The target was a DUF1266 domain-containing protein from Bacteroidota, and the sequence used may represent just one of its domains.

Target sequence: MLKELKSNSESYIVTCKQLWEAKIEPFEYLDYKPELQKKLEGIALNHKNQNRLSDFYQYLQEGQYWINLWTAYFLLEVFELKESDKLLGLNNEAGIIDFCFETVERNQPYLKKIIAKSNCEKWIKKKNDIQH

The binder was a helical minibinder of 93 residues.

Starting sequence: SELSEEERREIFLEALEIFKEARDKGYSTQELEEVAPELSPDQQEILRGILYAYQSLNQPPAYRERVYAQYKSPVAEEIFDSYKDEIHRAFFQ

In silico complex, binder last:
């Protein structure tokens, strides 16, 4: 017998699901951002501003709805990570920056939209230059 | 106690539906383990196997072996070997 589970309409996961249902992919919109994408970024910023990095990087474990890819993007874009930042209690304390780049690189070929693939490739090159 | 192949598949399908329902309602993998406590021991073990397979399929290649070593059990390995394509199709398309 399935237990009733509560819906969480302000959830990071639910917002990723809504973007997926709207057929909006990570990297599709880098300059002009849809309202749902702005909402997702706001949730990420709230985690940063509340010093909840470890709560936020747990979403790297979630492959559905591009959650892992959105999360890697926001970790690298918004969280001002240092090379010393580690995934504590996850993946043998791997470096967060390296893990996020591998997540993006592994998933980039599976983006469906040509514009998202292209933007992702350019973003990787740009971000590597900044982080290095 | 050992389950037949058919019994394990039935429990697998039931556990997979619980996971899908949780995702539709916005629960993380971590939160699902917290809110599904009333399953039988066999169901919980198979659900845990589904969760570990899901996480393993999500990992970048450089980290896969380390995740498997940390979370593997005989049941989790069997779920991965037998059902990874169904899990992938259900969650990663």
């Amino acid at each position: 017998m399935l237990k009733e589970l509560k819906s969480n309409s302000e959830s990071y996961i639910v917002t990723c699901k809504q973007l997926w249902e709207a057929k909006i992919e990570p990297f599709e919109y880098l300059d002009y951002k849809p309202e749902l994408q702005k909402k997702l970024e706001g949730i990420a910023l709230n985690h940063k501003n509340q010093n909840r990095l470890s709560d936020f990087y747990q979403y790297l474990q979630e492959g559905q709805y591009w959650i892992n890819l959105w999360t890697a993007y926001f970790l690298l874009e918004v969280f001002e990570l240092k090379e010393s930042d580690k995934l504590l209690g996850l993946n043998n304390e791997a470096g967060i920056i390296d893990f996020c780049f591998e997540t993006v690189e592994r998933n980039q070929p599976y983006l469906k939209k040509i514009i998202a693939k292209s933007n992702c490739e350019k973003w990787i090159k740009k971000k590597n230059d900044i982080q290095h | 106690s050992e389950l037949s192949e058919e019994e394990r598949r039935e429990i697998f399908l039931e556990a997979l539906e619980i996971f899908k329902e949780a995702r539709d309602k916005g629960y993380s993998t971590q939160e699902l383990e917290e809110v599904a406590p009333e399953l039988s021991p066999d169901q919980q073990e198979i659900l845990r196997g589904i969760l570990y397979a899901y996480q393993s399929l999500n990992q970048p290649p450089a980290y896969r072996e380390r995740v498997y070593a940390q979370y593997k059990s005989p049941v989790a390995e069997e779920i991965f070997d037998s059902y990874k394509d169904e899990i992938h199709r259900a969650f990663f398309q």

The site centered on the target's E62-G63-Q64-Y65 loop. It also took in the target's N-terminal tail (M1 to N8), a helix carrying I13 and K17, and a patch including L90, F99, E102 and R106. All structures were predicted, and every binding outcome came from scoring those models rather than from measurement. Below, residues belong to the binder unless attributed to the target.

The first mutant was D24->A + Q55->D. D24 in helix 1 had formed a salt bridge with target K17, and Q55 in helix 3 had hydrogen-bonded to target Q61. Predicted binding was weaker than for the starting design, which was retained. No reliable pose emerged. Losing the salt bridge or adding an acid near target E62 could have been responsible.

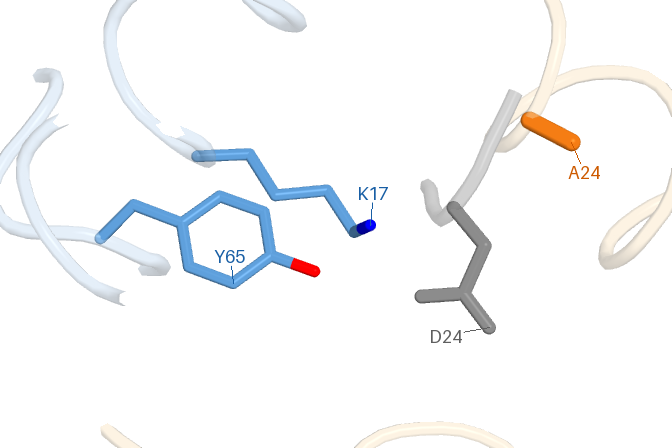
D24->A beside target K17 and Y65, with the old side chain gray, the new one orange and target residues blue. In every panel, a dashed line is a polar contact in that particular model; a bond that most other predictions lack is treated as absent in the text.

In V35->A + N58->S, the helix 2 valine had rested against target L5, while the helix 3 asparagine had only grazed target G63, N68 and R106. The mutant was superior by the score and was carried forward. S58 hydrogen-bonded to the backbone of target G63 and, through its own backbone, to target N68. A35 brushed target L2, and R66 gained contact with target N91. The shorter serine may have fitted the central loop better, though its effect was not isolated.

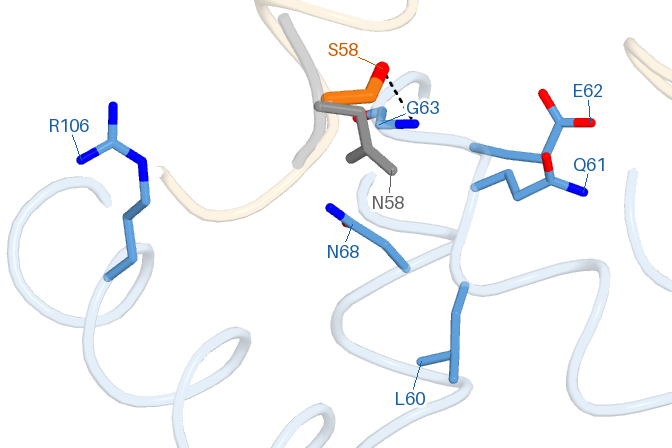
N58->S among target Q61, E62, G63, N68 and R106.

A22->V + R66->Q + F91->H altered a faint contact with target L5 and packing against target N91 and Q64, respectively. The predicted effect was strongly negative. The complex could not be modelled with confidence, so crowding at position 22 and lost packing at the other two remained conjectures.

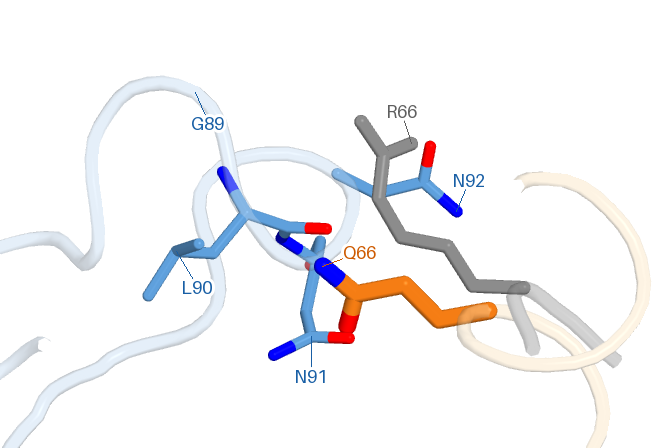
R66->Q near target L90 and N91, with the mutant laid onto the earlier design's pose.

Next came P37->D + A62->K. Loop residue P37 had made no consistent contact, and A62 in helix 4 had scarcely reached target E102. Predicted binding improved, and both edits were kept. K62 lay against target E102 while D37 stayed unengaged; R23 also met target I13, and S58 met target E62. A long, positive side chain plausibly suited the acidic target E102, although no salt bridge appeared.

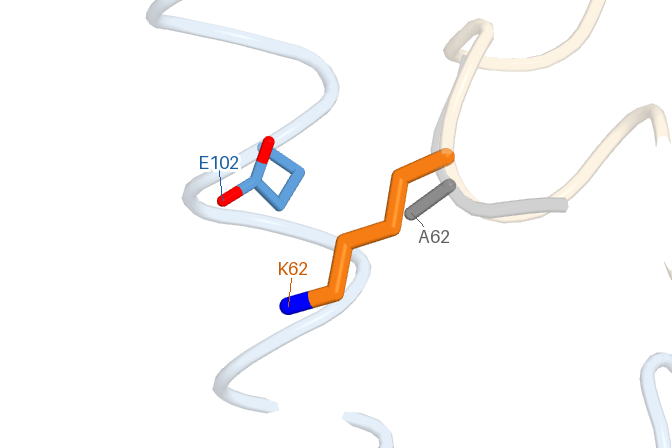
A62->K next to target E102.

A90->G + F91->Y changed helix 5, where A90 had skimmed target Q64 and F91 had packed against it. This mutant was far inferior by the score. Y91 preserved the packing and G90 had no lasting contact, which explained little. Glycine may have frayed the helix, or the added hydroxyl may have been poorly accommodated.

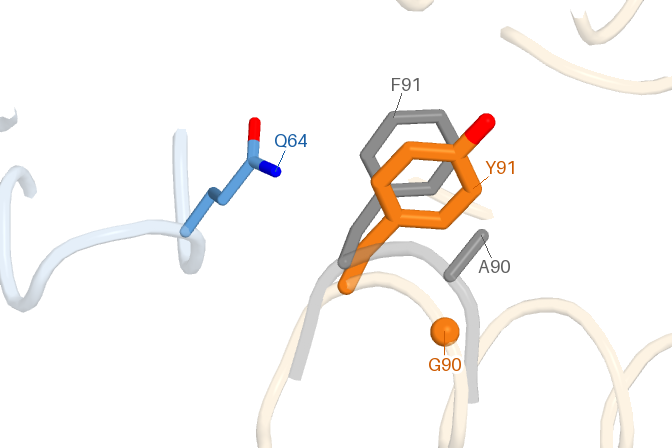
A90->G + F91->Y around target Q64.

Y54->F + F91->M replaced two aromatics that had leaned on target Q64. Y54 had also hydrogen-bonded to target E62 and to the backbone of target G63 and Q64. Predicted binding was greatly reduced, and no dependable pose was found. Phenylalanine lacks tyrosine's hydrogen-bonding hydroxyl, a likely cost, but losing the ring at position 91 could also have mattered.

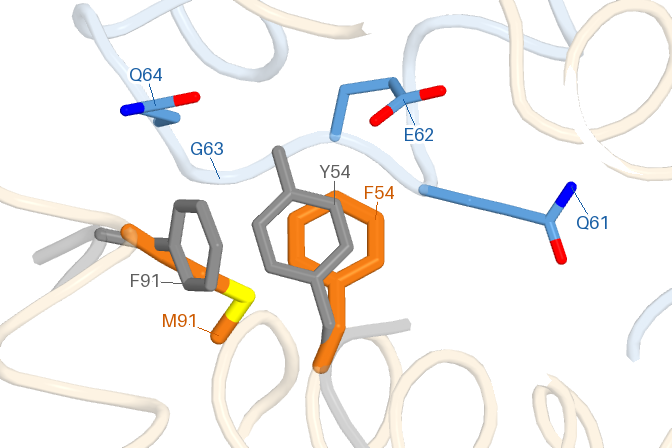
Y54->F + F91->M at target Q61 to Q64, with the mutant laid onto the earlier design's pose.

S58->N + K62->A restored two starting residues. S58 had bonded to target G63 and N68, and K62 had touched target E102. Binding was predicted to be much weaker than for the best design so far. N58 still bonded to the backbone of target G63, but the link to target N68 vanished and A62 had no steady partner. Q59 also lost target N91 and F99. This suggested that the serine, the lysine or both helped seat the binder.

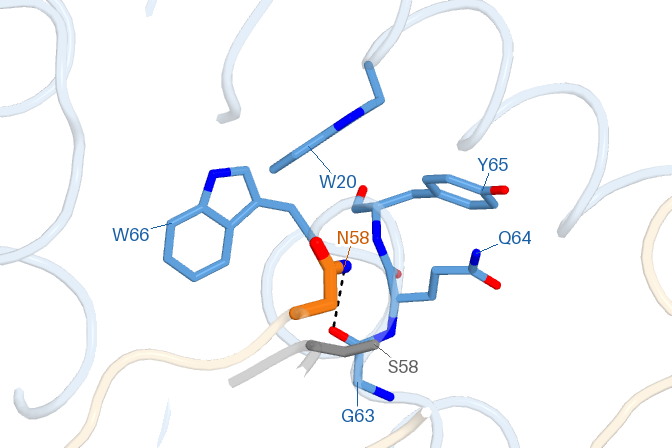
S58->N near target W20, G63, Q64 and Y65, with the old binder laid onto the new pose.

S28->T + E38->G + Q70->K followed. S28 had lightly touched target I13, Y59 and E62; E38 had contacted target L2 and K3, bonding to the latter's backbone; Q70 had no regular partner. The combination was predicted to be beneficial and became the best design so far. T28 nestled against target I13 and Y59, where its extra methyl probably suited the nonpolar surface. G38 and A35 made backbone-to-backbone hydrogen bonds with target M1 and K3, respectively, perhaps helped by glycine's flexibility. K25 lost its bond to target L5, and K70 stayed unengaged.

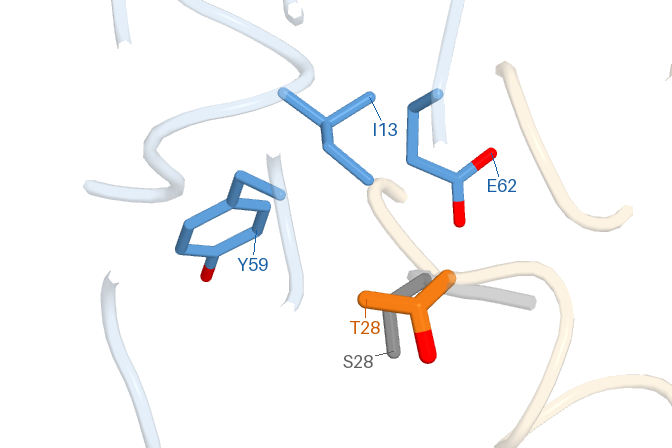
S28->T with target I13, Y59 and E62.

In G26->I + T29->H + P60->S, G26 had grazed target S11, I13 and V14. T29 had held target E62 by side-chain and backbone hydrogen bonds, and P60 had sat on target F99, E102 and T103. Predicted binding fell sharply. With no trustworthy pose, the cause was uncertain: bulk in the loop, disrupted bonding and the loss of a rigid proline were all plausible.

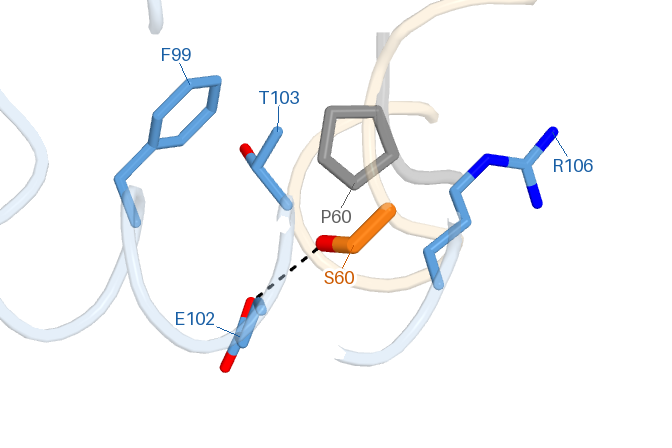
P60->S by target F99, E102, T103 and R106.

Y27->M + P60->S + Y63->E changed that proline along with two tyrosines. Y27 had lain along target L5 and K6, bonding to the latter's backbone, and Y63 in helix 4 had covered target A94, F99 and E102. The predicted effect was negative. M27 kept only target L5, E63 kept only target F99, and S60 shifted to target R106. Reduced aromatic packing probably hurt, as might an acid near target E102.

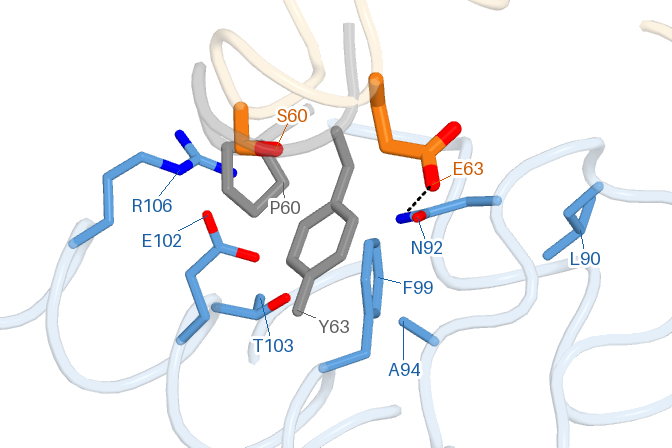
P60->S + Y63->E facing target A94, F99, E102 and R106.

Q55->N + S58->H + F91->D involved three partners of the central region. Q55 had bonded to the backbone of target Q61, S58 had bonded to target G63 and N68, and F91 had touched target Q64. The set was predicted to be highly deleterious. H58 merely brushed target N107, N55 bonded to the backbone of target G63, and D91 stayed on target Q64. Y54 lost its bonds to target E62 and G63, suggesting that the binder had shifted, possibly because histidine was too large.

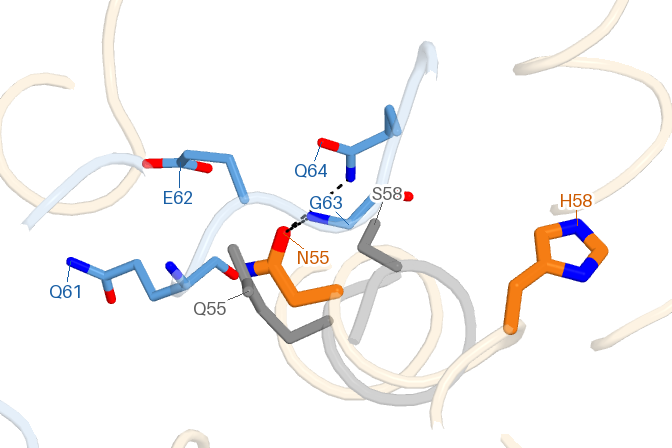
Q55->N + S58->H along target Q61 to Q64, with the old binder laid onto the new pose.

With Y27->V + Q55->T, the replaced residues had bonded to the backbones of target K6 and Q61, respectively. Predicted binding was much weaker. V27 touched target L5 and T55 touched target Q61, but neither hydrogen bond survived, and R23 lost its bond to target Q64. The short, branched replacements may have lacked the necessary reach.

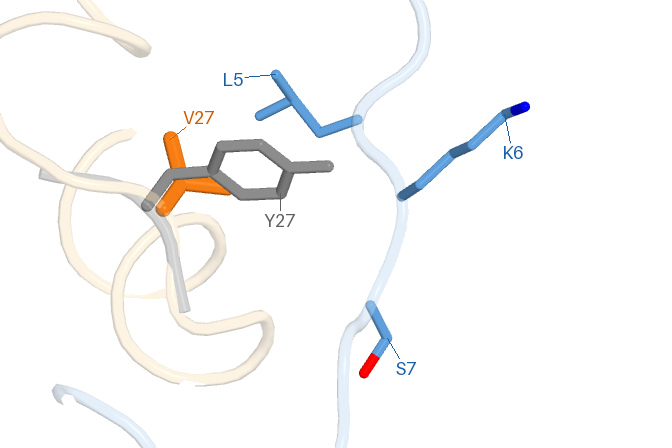
Y27->V alongside target L5, K6 and S7.

Q55->L + Q59->V replaced the glutamine bonded to target Q61 and a loop glutamine in marginal contact with target Q61 and F99. Predicted binding was essentially unchanged, and the mutant was not adopted. Both new side chains packed against target Q61, and V59 also against target F99. Nonpolar contact may have offset the lost hydrogen bond.

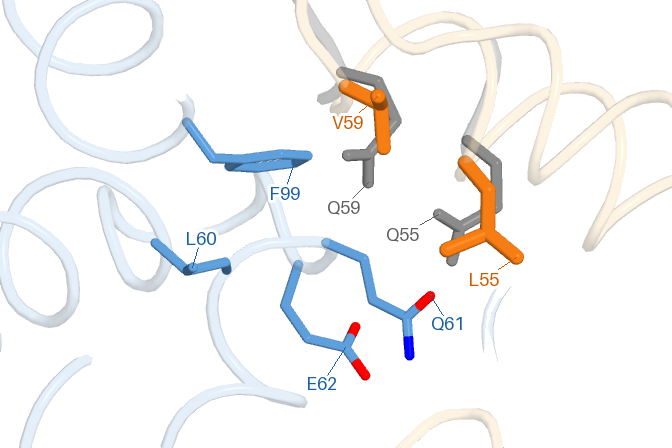
Q55->L + Q59->V near target Q61 and F99.

T29->V + Y63->F removed two hydroxyls. T29 had bonded to target E62, and Y63 had rested on target A94, F99 and E102. By the score, the mutant was inferior. F63 retained all those neighbors, whereas V29 packed against target E62 but bonded to it only through the backbone. The missing threonine hydroxyl was the more evident explanation, though the edits were not separated.

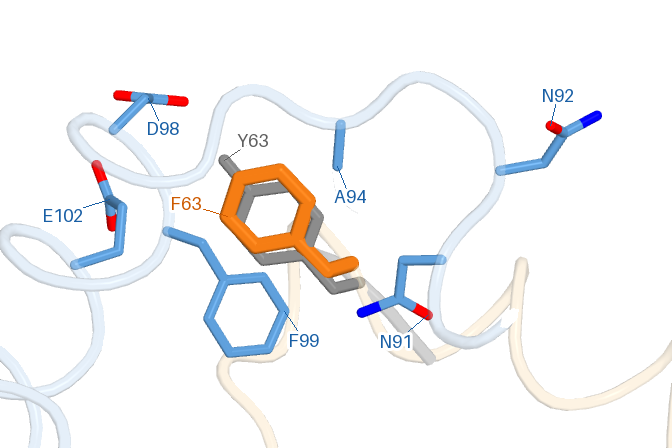
Y63->F amid target A94, D98, F99 and E102.

Y63->S + F91->M exchanged the rings that had covered the target's F99 patch and target Q64. Predicted binding was reduced. S63 hydrogen-bonded to target R106, M91 packed against target Q64 and added a backbone bond to it, and P60 moved from target F99 and E102 to target R106, N107 and Y110. The binder seemed to have slid along the target helix, perhaps for lack of a ring at position 63.

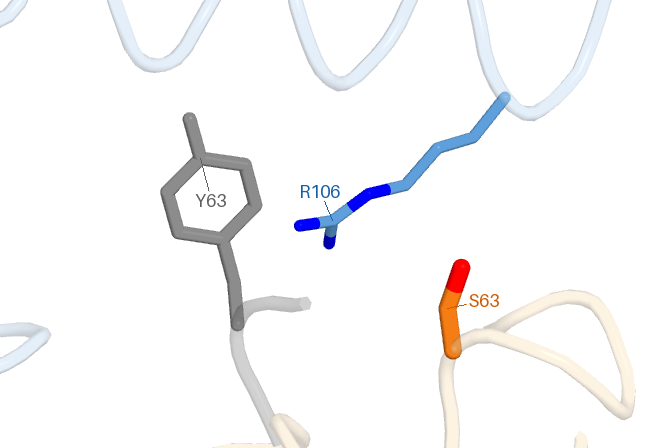
Y63->S beside target R106, with the old binder laid onto the new pose.

In A22->L + L32->F + K62->R, A22 had grazed target L5, L32 had contacted target L2, and K62 had lain on target E102. These edits were predicted to be deleterious together. R62 gained a salt bridge with target E102, but F32 lost target L2 and L22 added no real packing. Larger residues facing the target's tail may have cost more than the salt bridge returned.

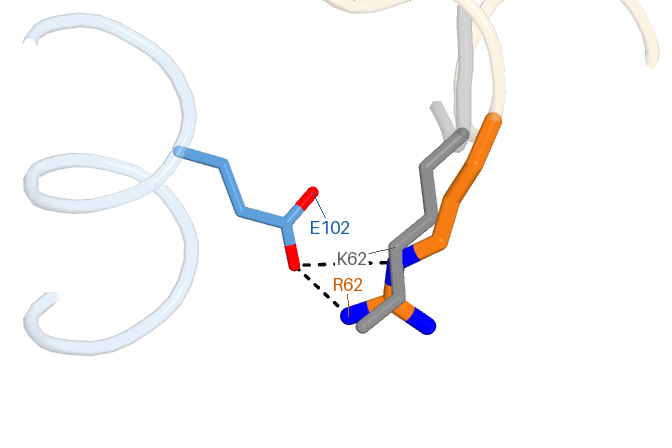
K62->R opposite target E102.

Q59->V + R64->H + R66->A came next. Q59 had skimmed target Q61 and F99, and R66 had touched target N91. R64 had no stable contact, although it had lain near the like-charged target R106 in the starting design. Predicted binding was stronger, and all three edits were carried forward. V59 packed against target Q61 and F99, A66 met target L90, and H64 remained unengaged. Since Q59->V had been part of a neutral pair, removing the arginines may have contributed, through less repulsion or a closer fit of helix 4.

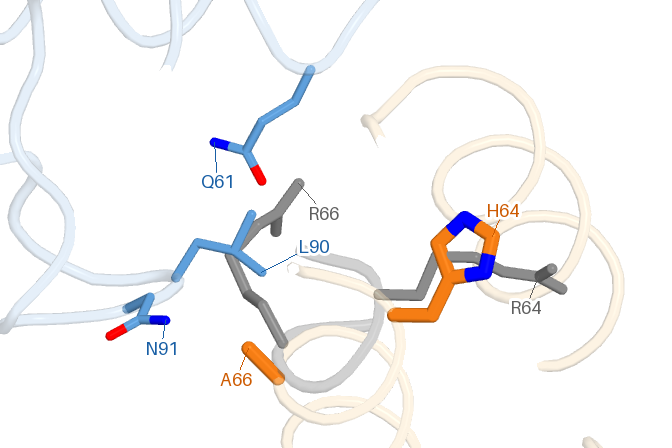
R64->H + R66->A with target Q61, L90 and N91.

E2->N + I46->F + Q55->L changed two residues without steady contacts and a glutamine that by then only brushed target Q61. The predicted effect was about neutral, so the best design so far was retained. L55 packed against target Q61, while N2 and F46 found no partner. Position 55 again appeared to tolerate leucine.

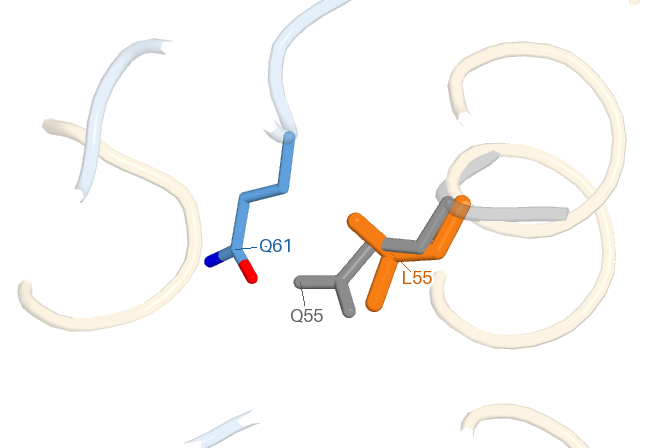
Q55->L next to target Q61.

The overall best design carried S28->T + V35->A + P37->D + E38->G + N58->S + Q59->V + A62->K + R64->H + R66->A + Q70->K. It was far superior to the start by the score, and its interface was predicted with confidence.

Final sequence: SELSEEERREIFLEALEIFKEARDKGYTTQELEEAADGLSPDQQEILRGILYAYQSLSVPPKYHEAVYAKYKSPVAEEIFDSYKDEIHRAFFQ

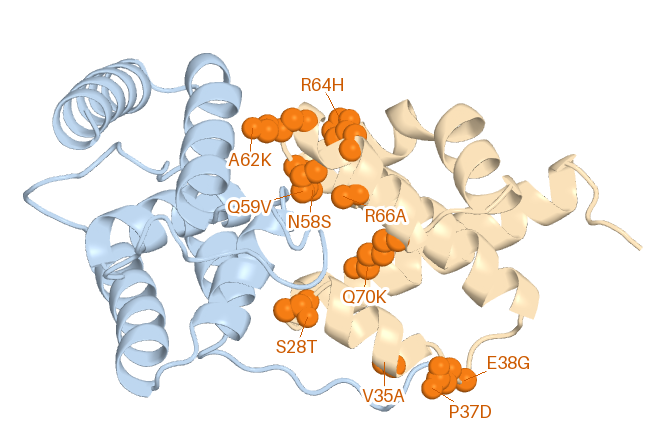
The whole final complex, with the target pale blue, the binder pale orange and side chains that differ from the start as orange spheres.

Because every mutant combined edits, the preferences at single positions remained inferences. At the target's central loop, the predictions favored well-placed hydroxyl-bearing residues: T29 and Y54 bonding to target E62, and Y54 and a small S58 bonding to the loop's backbone. F91 and F92 packed against target Q64 and G63, while R23 and D24 supplied opposite charges to target E62 and K17.

Around this polar core, the predictions favored close, largely nonpolar packing. Y27 and L32 lined the target's tail with a flexible G38 nearby, and T28 met target I13 and Y59. V59, P60 and an aromatic Y63 covered target F99, a small A66 met target L90, and a positive K62 lay beside target E102. Position 55 accepted glutamine or leucine. The predictions disfavored combinations that enlarged positions 22, 32 or 58, removed the hydroxyl at 29 or 54, replaced Y27, P60, Y63 or F91, or put a shorter polar residue at 55.